Mutating a nanobody against a PIN domain protein

Target, a PIN domain-containing protein from Alphaproteobacteria: MRHLLLDTHAWAWSMTADIRLSATAIAAIEQAETVSISAISLFEIGQKVRFGKWPEMAPFLDQLIPLAKEQGGRLLEVSLETSLLAATLAWDHRDPFDRIIAATAITRGLQLISTDSGFAALAVMQKWPGLVW

Starting nanobody: EVQLVESGGGLVQPGGSLRLSCAASGSIGRILFMAWYRQAPGKGRELVAGITSRGLIIYADSVKGRFTISRDNAKNTLYLQMNSLRPEDTAVYYCAFALLGSSGLLSATYWGQGTLVTVSS

The site was largely helical. On one side lay target Pro59, Phe60, Gln63, Pro66, Leu67, Glu70 and Gln71, approached mainly by the nanobody's CDR1 and CDR2. On the other lay target Ser14 to Ala17 and the stretch from Ile26 to Val35, approached mainly by CDR3. Both chains are numbered sequentially, so nanobody positions do not follow an antibody numbering scheme, and all mutations are in the nanobody. Every structure and every verdict on binding here was computed, and none was measured.

1. F33Y/L56G/A96S reduced predicted binding relative to the starting design. In CDR1, Tyr33 lay against target Thr16 and Phe60 just as Phe33 had, and Ser96 in CDR3 made no lasting contact. Glycine at CDR2 position 56 gave up the leucine's packing on target Gln63, while binder Ile58 came away from target Phe60. Thinner packing by CDR2 was a plausible cause, and the starting design remained the current lead.

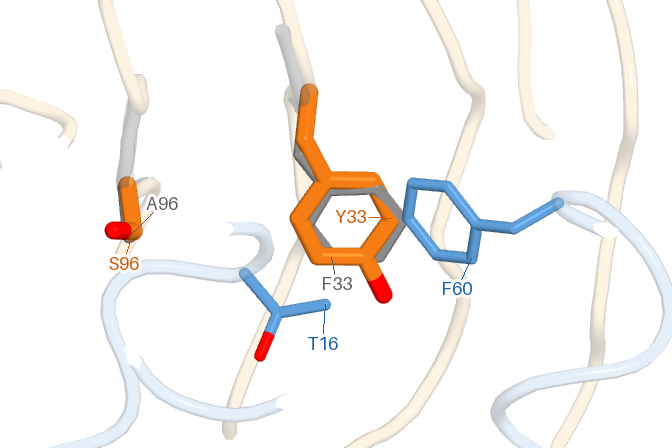
F33Y and A96S near target Thr16 and Phe60, with the old binder laid onto the new pose, old side chains in gray, new ones in orange and target residues in blue. These views use one predicted model apiece and draw its polar contacts as dashes; the text follows the consensus of the predictions, so the two can differ.

2. With L32F/A98Q, the modelled interface improved. In CDR1, Leu32 had touched target Met15, Glu70 and Gln71; the broader phenylalanine ring kept the last two and exchanged Met15 for Leu67. In CDR3, Ala98 had rested on target Ala17, whereas glutamine could hydrogen-bond to the backbone of target Ser14. The pose shifted, bringing framework Leu47 onto target Pro59 and Phe60 and giving binder Thr52 a hydrogen bond to target Glu70, which lost its salt bridge with binder Arg30. Either mutation could have driven the gain, and both were carried forward in the new lead.

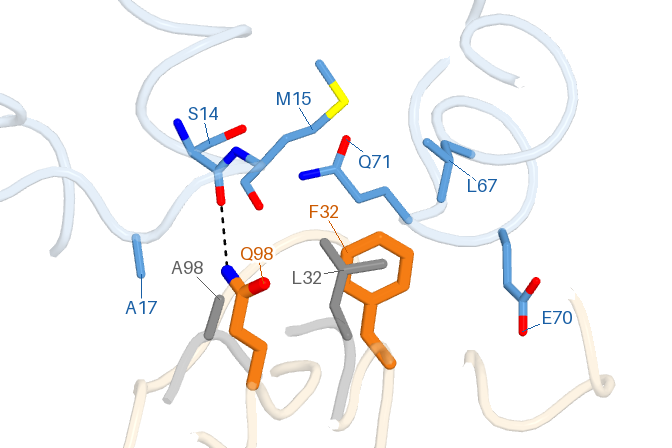
L32F and A98Q with target Ser14, Met15, Ala17, Leu67, Glu70 and Gln71.

3. F32L/Y59F came out far behind the current lead in the prediction. CDR2 residue 59 only grazed target Pro59, with or without its hydroxyl. The restored Leu32 still met target Glu70 and Gln71 but no longer reached Leu67, making loss of the ring's hydrophobic contact the likelier explanation.

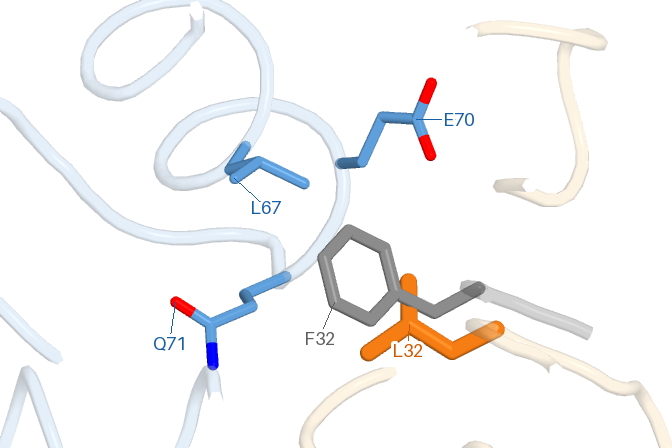
F32L beside target Leu67, Glu70 and Gln71.

4. R54Y left predicted binding essentially unchanged. In CDR2, Arg54 had lain against target Glu70 and hydrogen-bonded to it through its own backbone. Tyrosine kept the packing without the bond, suggesting that a positive charge was dispensable here. The mutation was not kept.

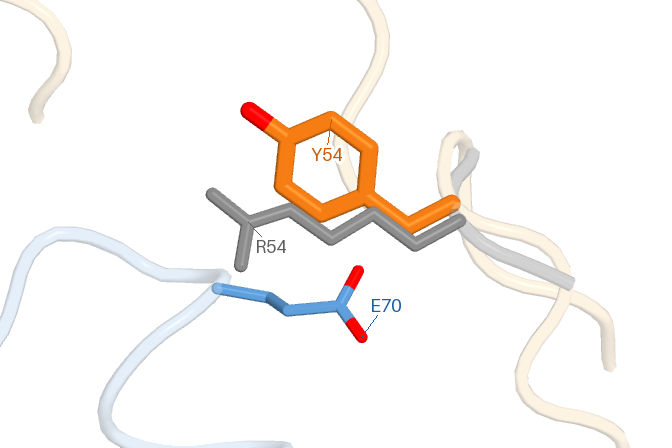
R54Y next to target Glu70.

5. Predicted affinity decreased with Y59R/L100R/S103I. Binder residue 59 stayed peripheral. In CDR3, Arg100 replaced the leucine's packing on target Gln71 with a hydrogen bond to the Glu70 backbone, and Ile103, lacking serine's hydroxyl, traded a bond to the target Glu30 backbone for contact with Glu33. Binder Gln98 also lost its bond to target Ser14, and binder Phe33 left target Phe60. The new contacts apparently did not repay these losses.

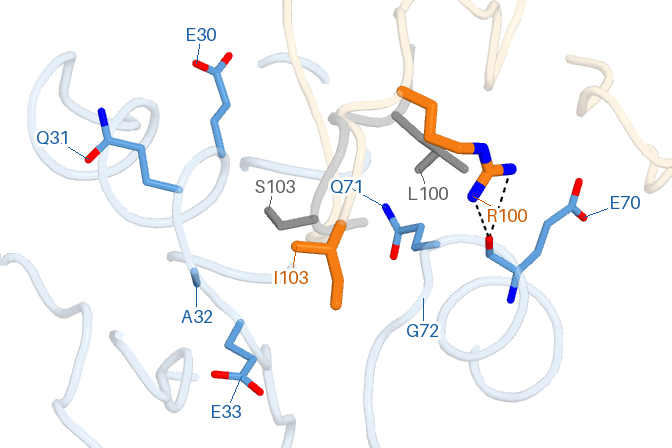
S103I and L100R with target Glu30 to Glu33 and Glu70 to Gly72.

6. S107N made no real difference to the prediction. The CDR3 serine had skimmed target Ile26 and Glu30, and the larger asparagine settled against Glu30. That extra contact seemed to count for little, and the lead kept its serine.

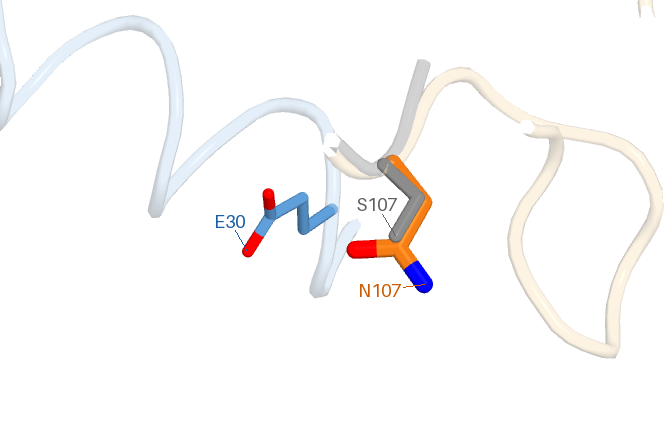
S107N beside target Glu30.

7. The modelled interface deteriorated sharply with L56T/I58W. These two CDR2 residues had formed a hydrophobic patch, Leu56 covering target Gln63, Pro66 and Leu67, and Ile58 covering target Pro59, Phe60 and Leu67. The shorter threonine packed only on Pro59. The tryptophan kept Pro59 and Phe60 and hydrogen-bonded to the backbone of target Glu56, but neither new residue covered Leu67. Binder Thr52 also lost target Glu70, suggesting that the loop no longer sat as well.

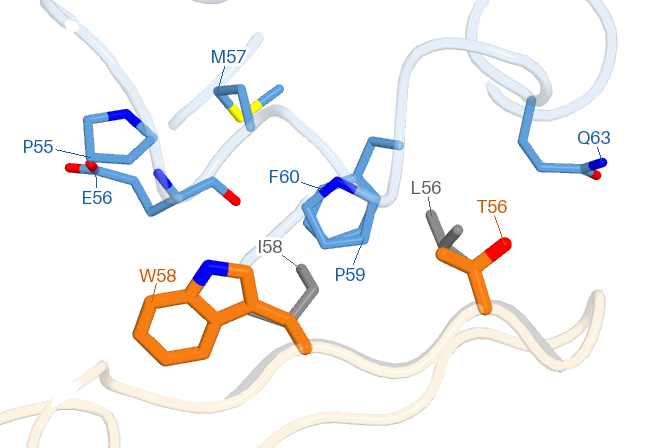
I58W and L56T with target Pro55, Glu56, Met57, Pro59, Phe60 and Gln63, the old binder laid onto the new pose.

8. F32H/R54N/S107H was expected to hurt binding badly. His32 kept target Glu70 and Gln71 but missed Leu67, as leucine had, so a smaller, more polar ring seemed a poor substitute for phenylalanine. Asn54 scarcely reached target Glu70, where arginine had packed and bonded. His107 gained a hydrogen bond to target Glu30, but any benefit was outweighed.

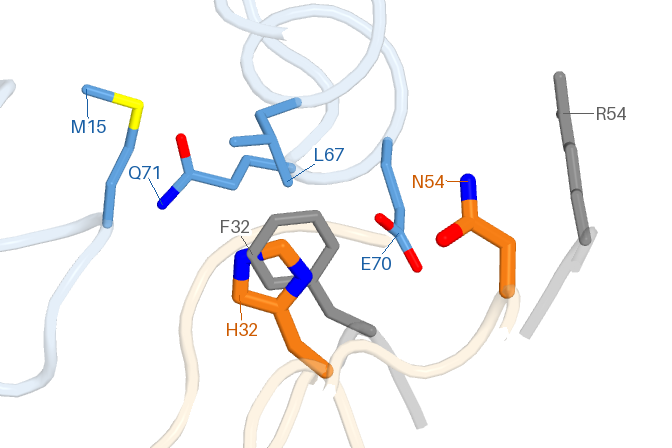
F32H and R54N with target Met15, Leu67, Glu70 and Gln71.

9. For F32N/I58T, predicted binding was greatly reduced. The candidate could not be placed on the target with confidence, so its contacts could not be read. Both original side chains had touched target Leu67, and making them smaller and polar plausibly removed much of the hydrophobic grip.

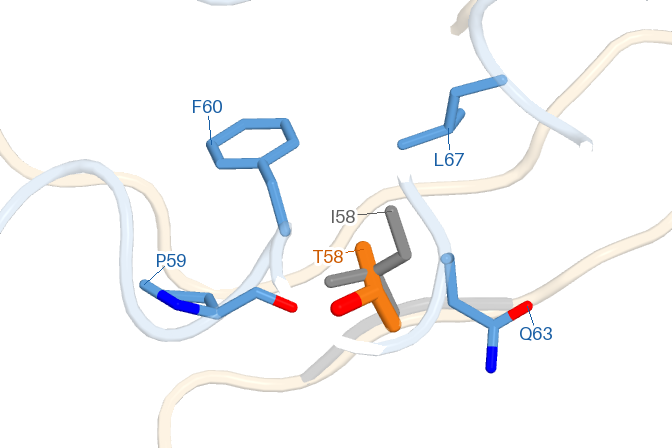
I58T with target Pro59, Phe60, Gln63 and Leu67, the variant laid onto the earlier design's pose.

10. F32L/R54E lowered predicted affinity steeply. Leu32 again fell short of target Leu67, and Glu54 put a negative charge close to target Glu70 where arginine had been. Repulsion may have contributed, but the other F32L candidate had also fallen far behind without it.

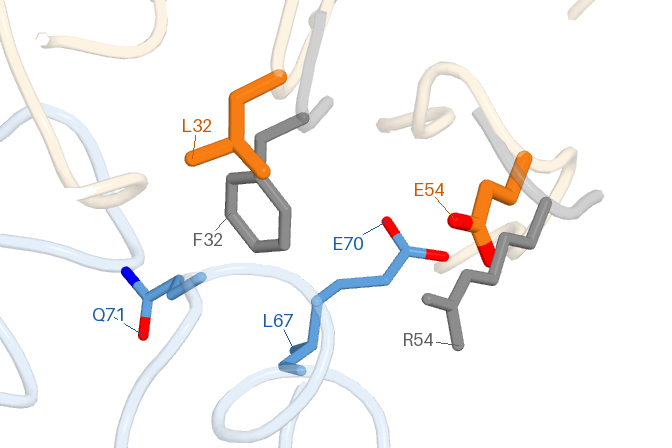
F32L and R54E with target Leu67, Glu70 and Gln71.

11. L56F/I58L finished well behind the current lead in the prediction. Phe56 retained only target Pro66 of the leucine's three partners. Leu58 met target Phe60 and Gln63 but gave up the isoleucine's contacts with Pro59 and Leu67. Both replacements were hydrophobic, so this surface appeared to care about shape as well.

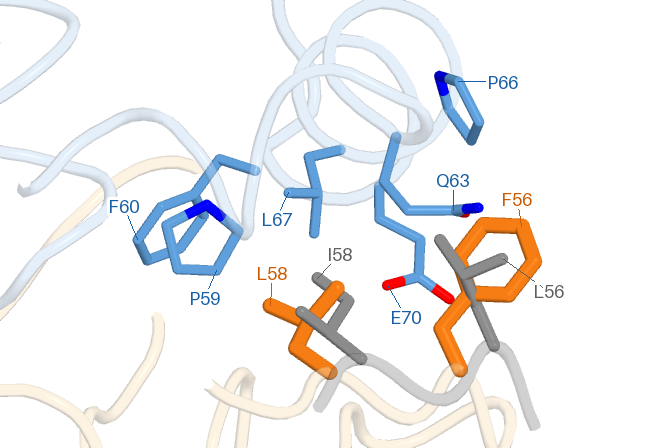
I58L and L56F with target Pro59, Phe60, Gln63, Pro66, Leu67 and Glu70.

12. With L105S/L106R in CDR3, the modelled interface deteriorated. Leu105 had packed on target Val35 and Gln71 and shared a backbone hydrogen bond with Gln71; serine only brushed these residues and Ile29. Arg106 preserved the leucine's contact with target Ser14 and added a bond to its backbone. The loss of bulk at 105 was the more obvious suspect.

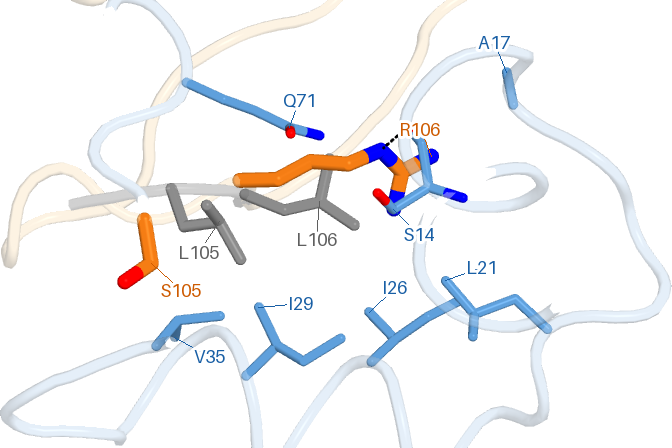
L105S and L106R with target Ser14, Ala17, Leu21, Ile26, Ile29, Val35 and Gln71.

13. Predicted binding dropped heavily with L56W/A108P, and no reliable pose emerged. Tryptophan may have been too large for the place Leu56 occupied against target Gln63, Pro66 and Leu67. Ala108 had made no persistent contact, but proline there could have distorted CDR3.

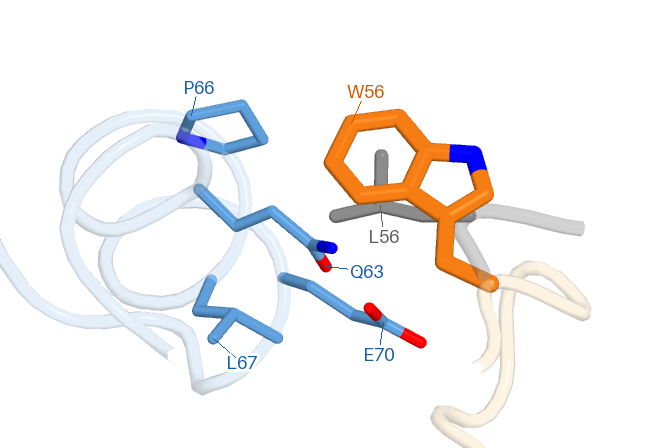
L56W with target Gln63, Pro66, Leu67 and Glu70.

14. S103R increased predicted affinity. The CDR3 serine had hydrogen-bonded to the backbone of target Glu30, and the longer arginine bonded to that of target Ala32 instead, while binder Arg54 lost its backbone bond to target Glu70. These contacts alone did not explain the gain. A positive charge might suit the neighborhood of target Glu30 and Glu33, although no salt bridge appeared. This candidate became the current lead.

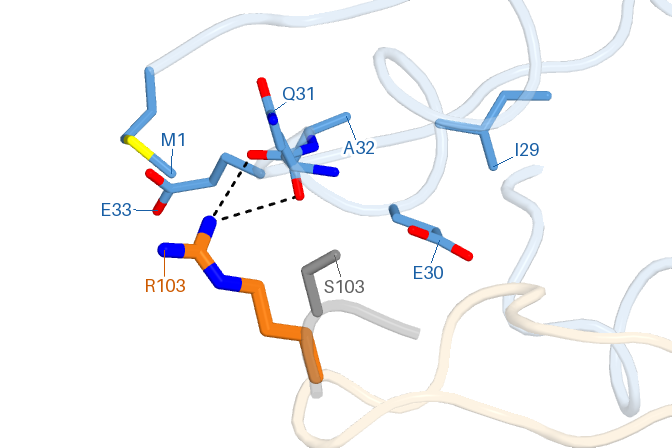
S103R with target Met1 and Ile29 to Glu33.

15. S53G/R54S/L105R came out ahead in the prediction. In CDR2, Ser53 had hardly met target Glu70 and Arg54 had simply packed on it. Now Gly53 and Ser54 both hydrogen-bonded to it through their backbones, and the serine hydroxyl added another bond, an arrangement well suited to a carboxylate. In CDR3, Leu105 had touched target Ala32, Val35 and Gly72; arginine packed on Ile29 and Val35 and bonded to the Ala32 backbone. Binder Phe32 gained target Met15, although binder Leu56 left target Leu67 and binder Ile58 left target Phe60. All three mutations were kept, their separate contributions unresolved.

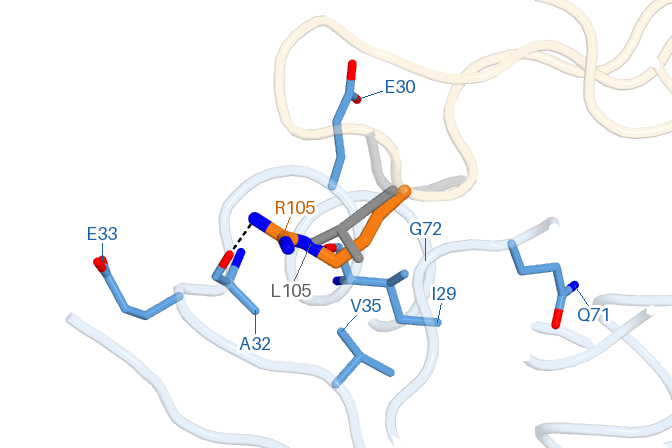
L105R with target Ile29, Glu30, Ala32, Glu33, Val35, Gln71 and Gly72.

The best design overall carried L32F/S53G/R54S/A98Q/S103R/L105R. Its predicted binding was far better than that of the start, and its interface was modelled with confidence.

Final nanobody: EVQLVESGGGLVQPGGSLRLSCAASGSIGRIFFMAWYRQAPGKGRELVAGITGSGLIIYADSVKGRFTISRDNAKNTLYLQMNSLRPEDTAVYYCAFQLLGSRGRLSATYWGQGTLVTVSS

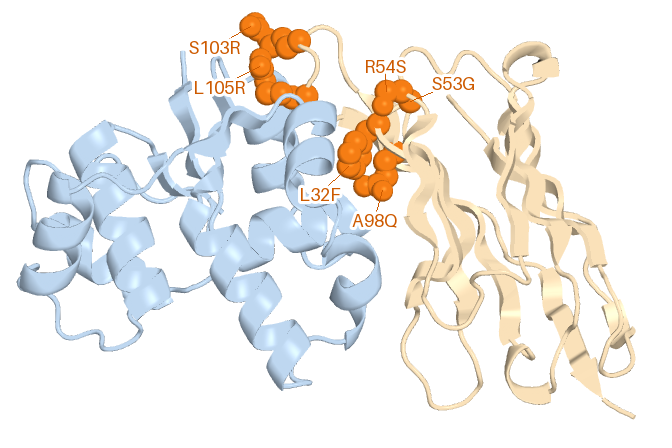
The whole final complex, with the target in pale blue, the binder in pale orange and side chains that differ from the start as orange spheres.

Against this target, the predictions favored hydrophobic cover from Pro59 to Leu67: phenylalanine at binder position 32, reaching target Leu67, and leucine and isoleucine at 56 and 58, supported by binder Phe33 and Leu47. Target Glu70 was well served by small residues at 53 and 54 offering backbone and hydroxyl hydrogen bonds. In CDR3, the predictions favored glutamine at 98 for the target Ser14 backbone, leucine at 100 against target Gln71, arginine at 103 near target Gln31 and Ala32, and enough side chain at 105 to pack on target Val35. Of the retained mutations, only S103R was tested alone. With the same caution about combined mutations, the predictions argued against smaller or polar residues at 32, resizing or reshaping 56 and 58, serine at 105, proline at 108 and an acidic side chain beside target Glu70.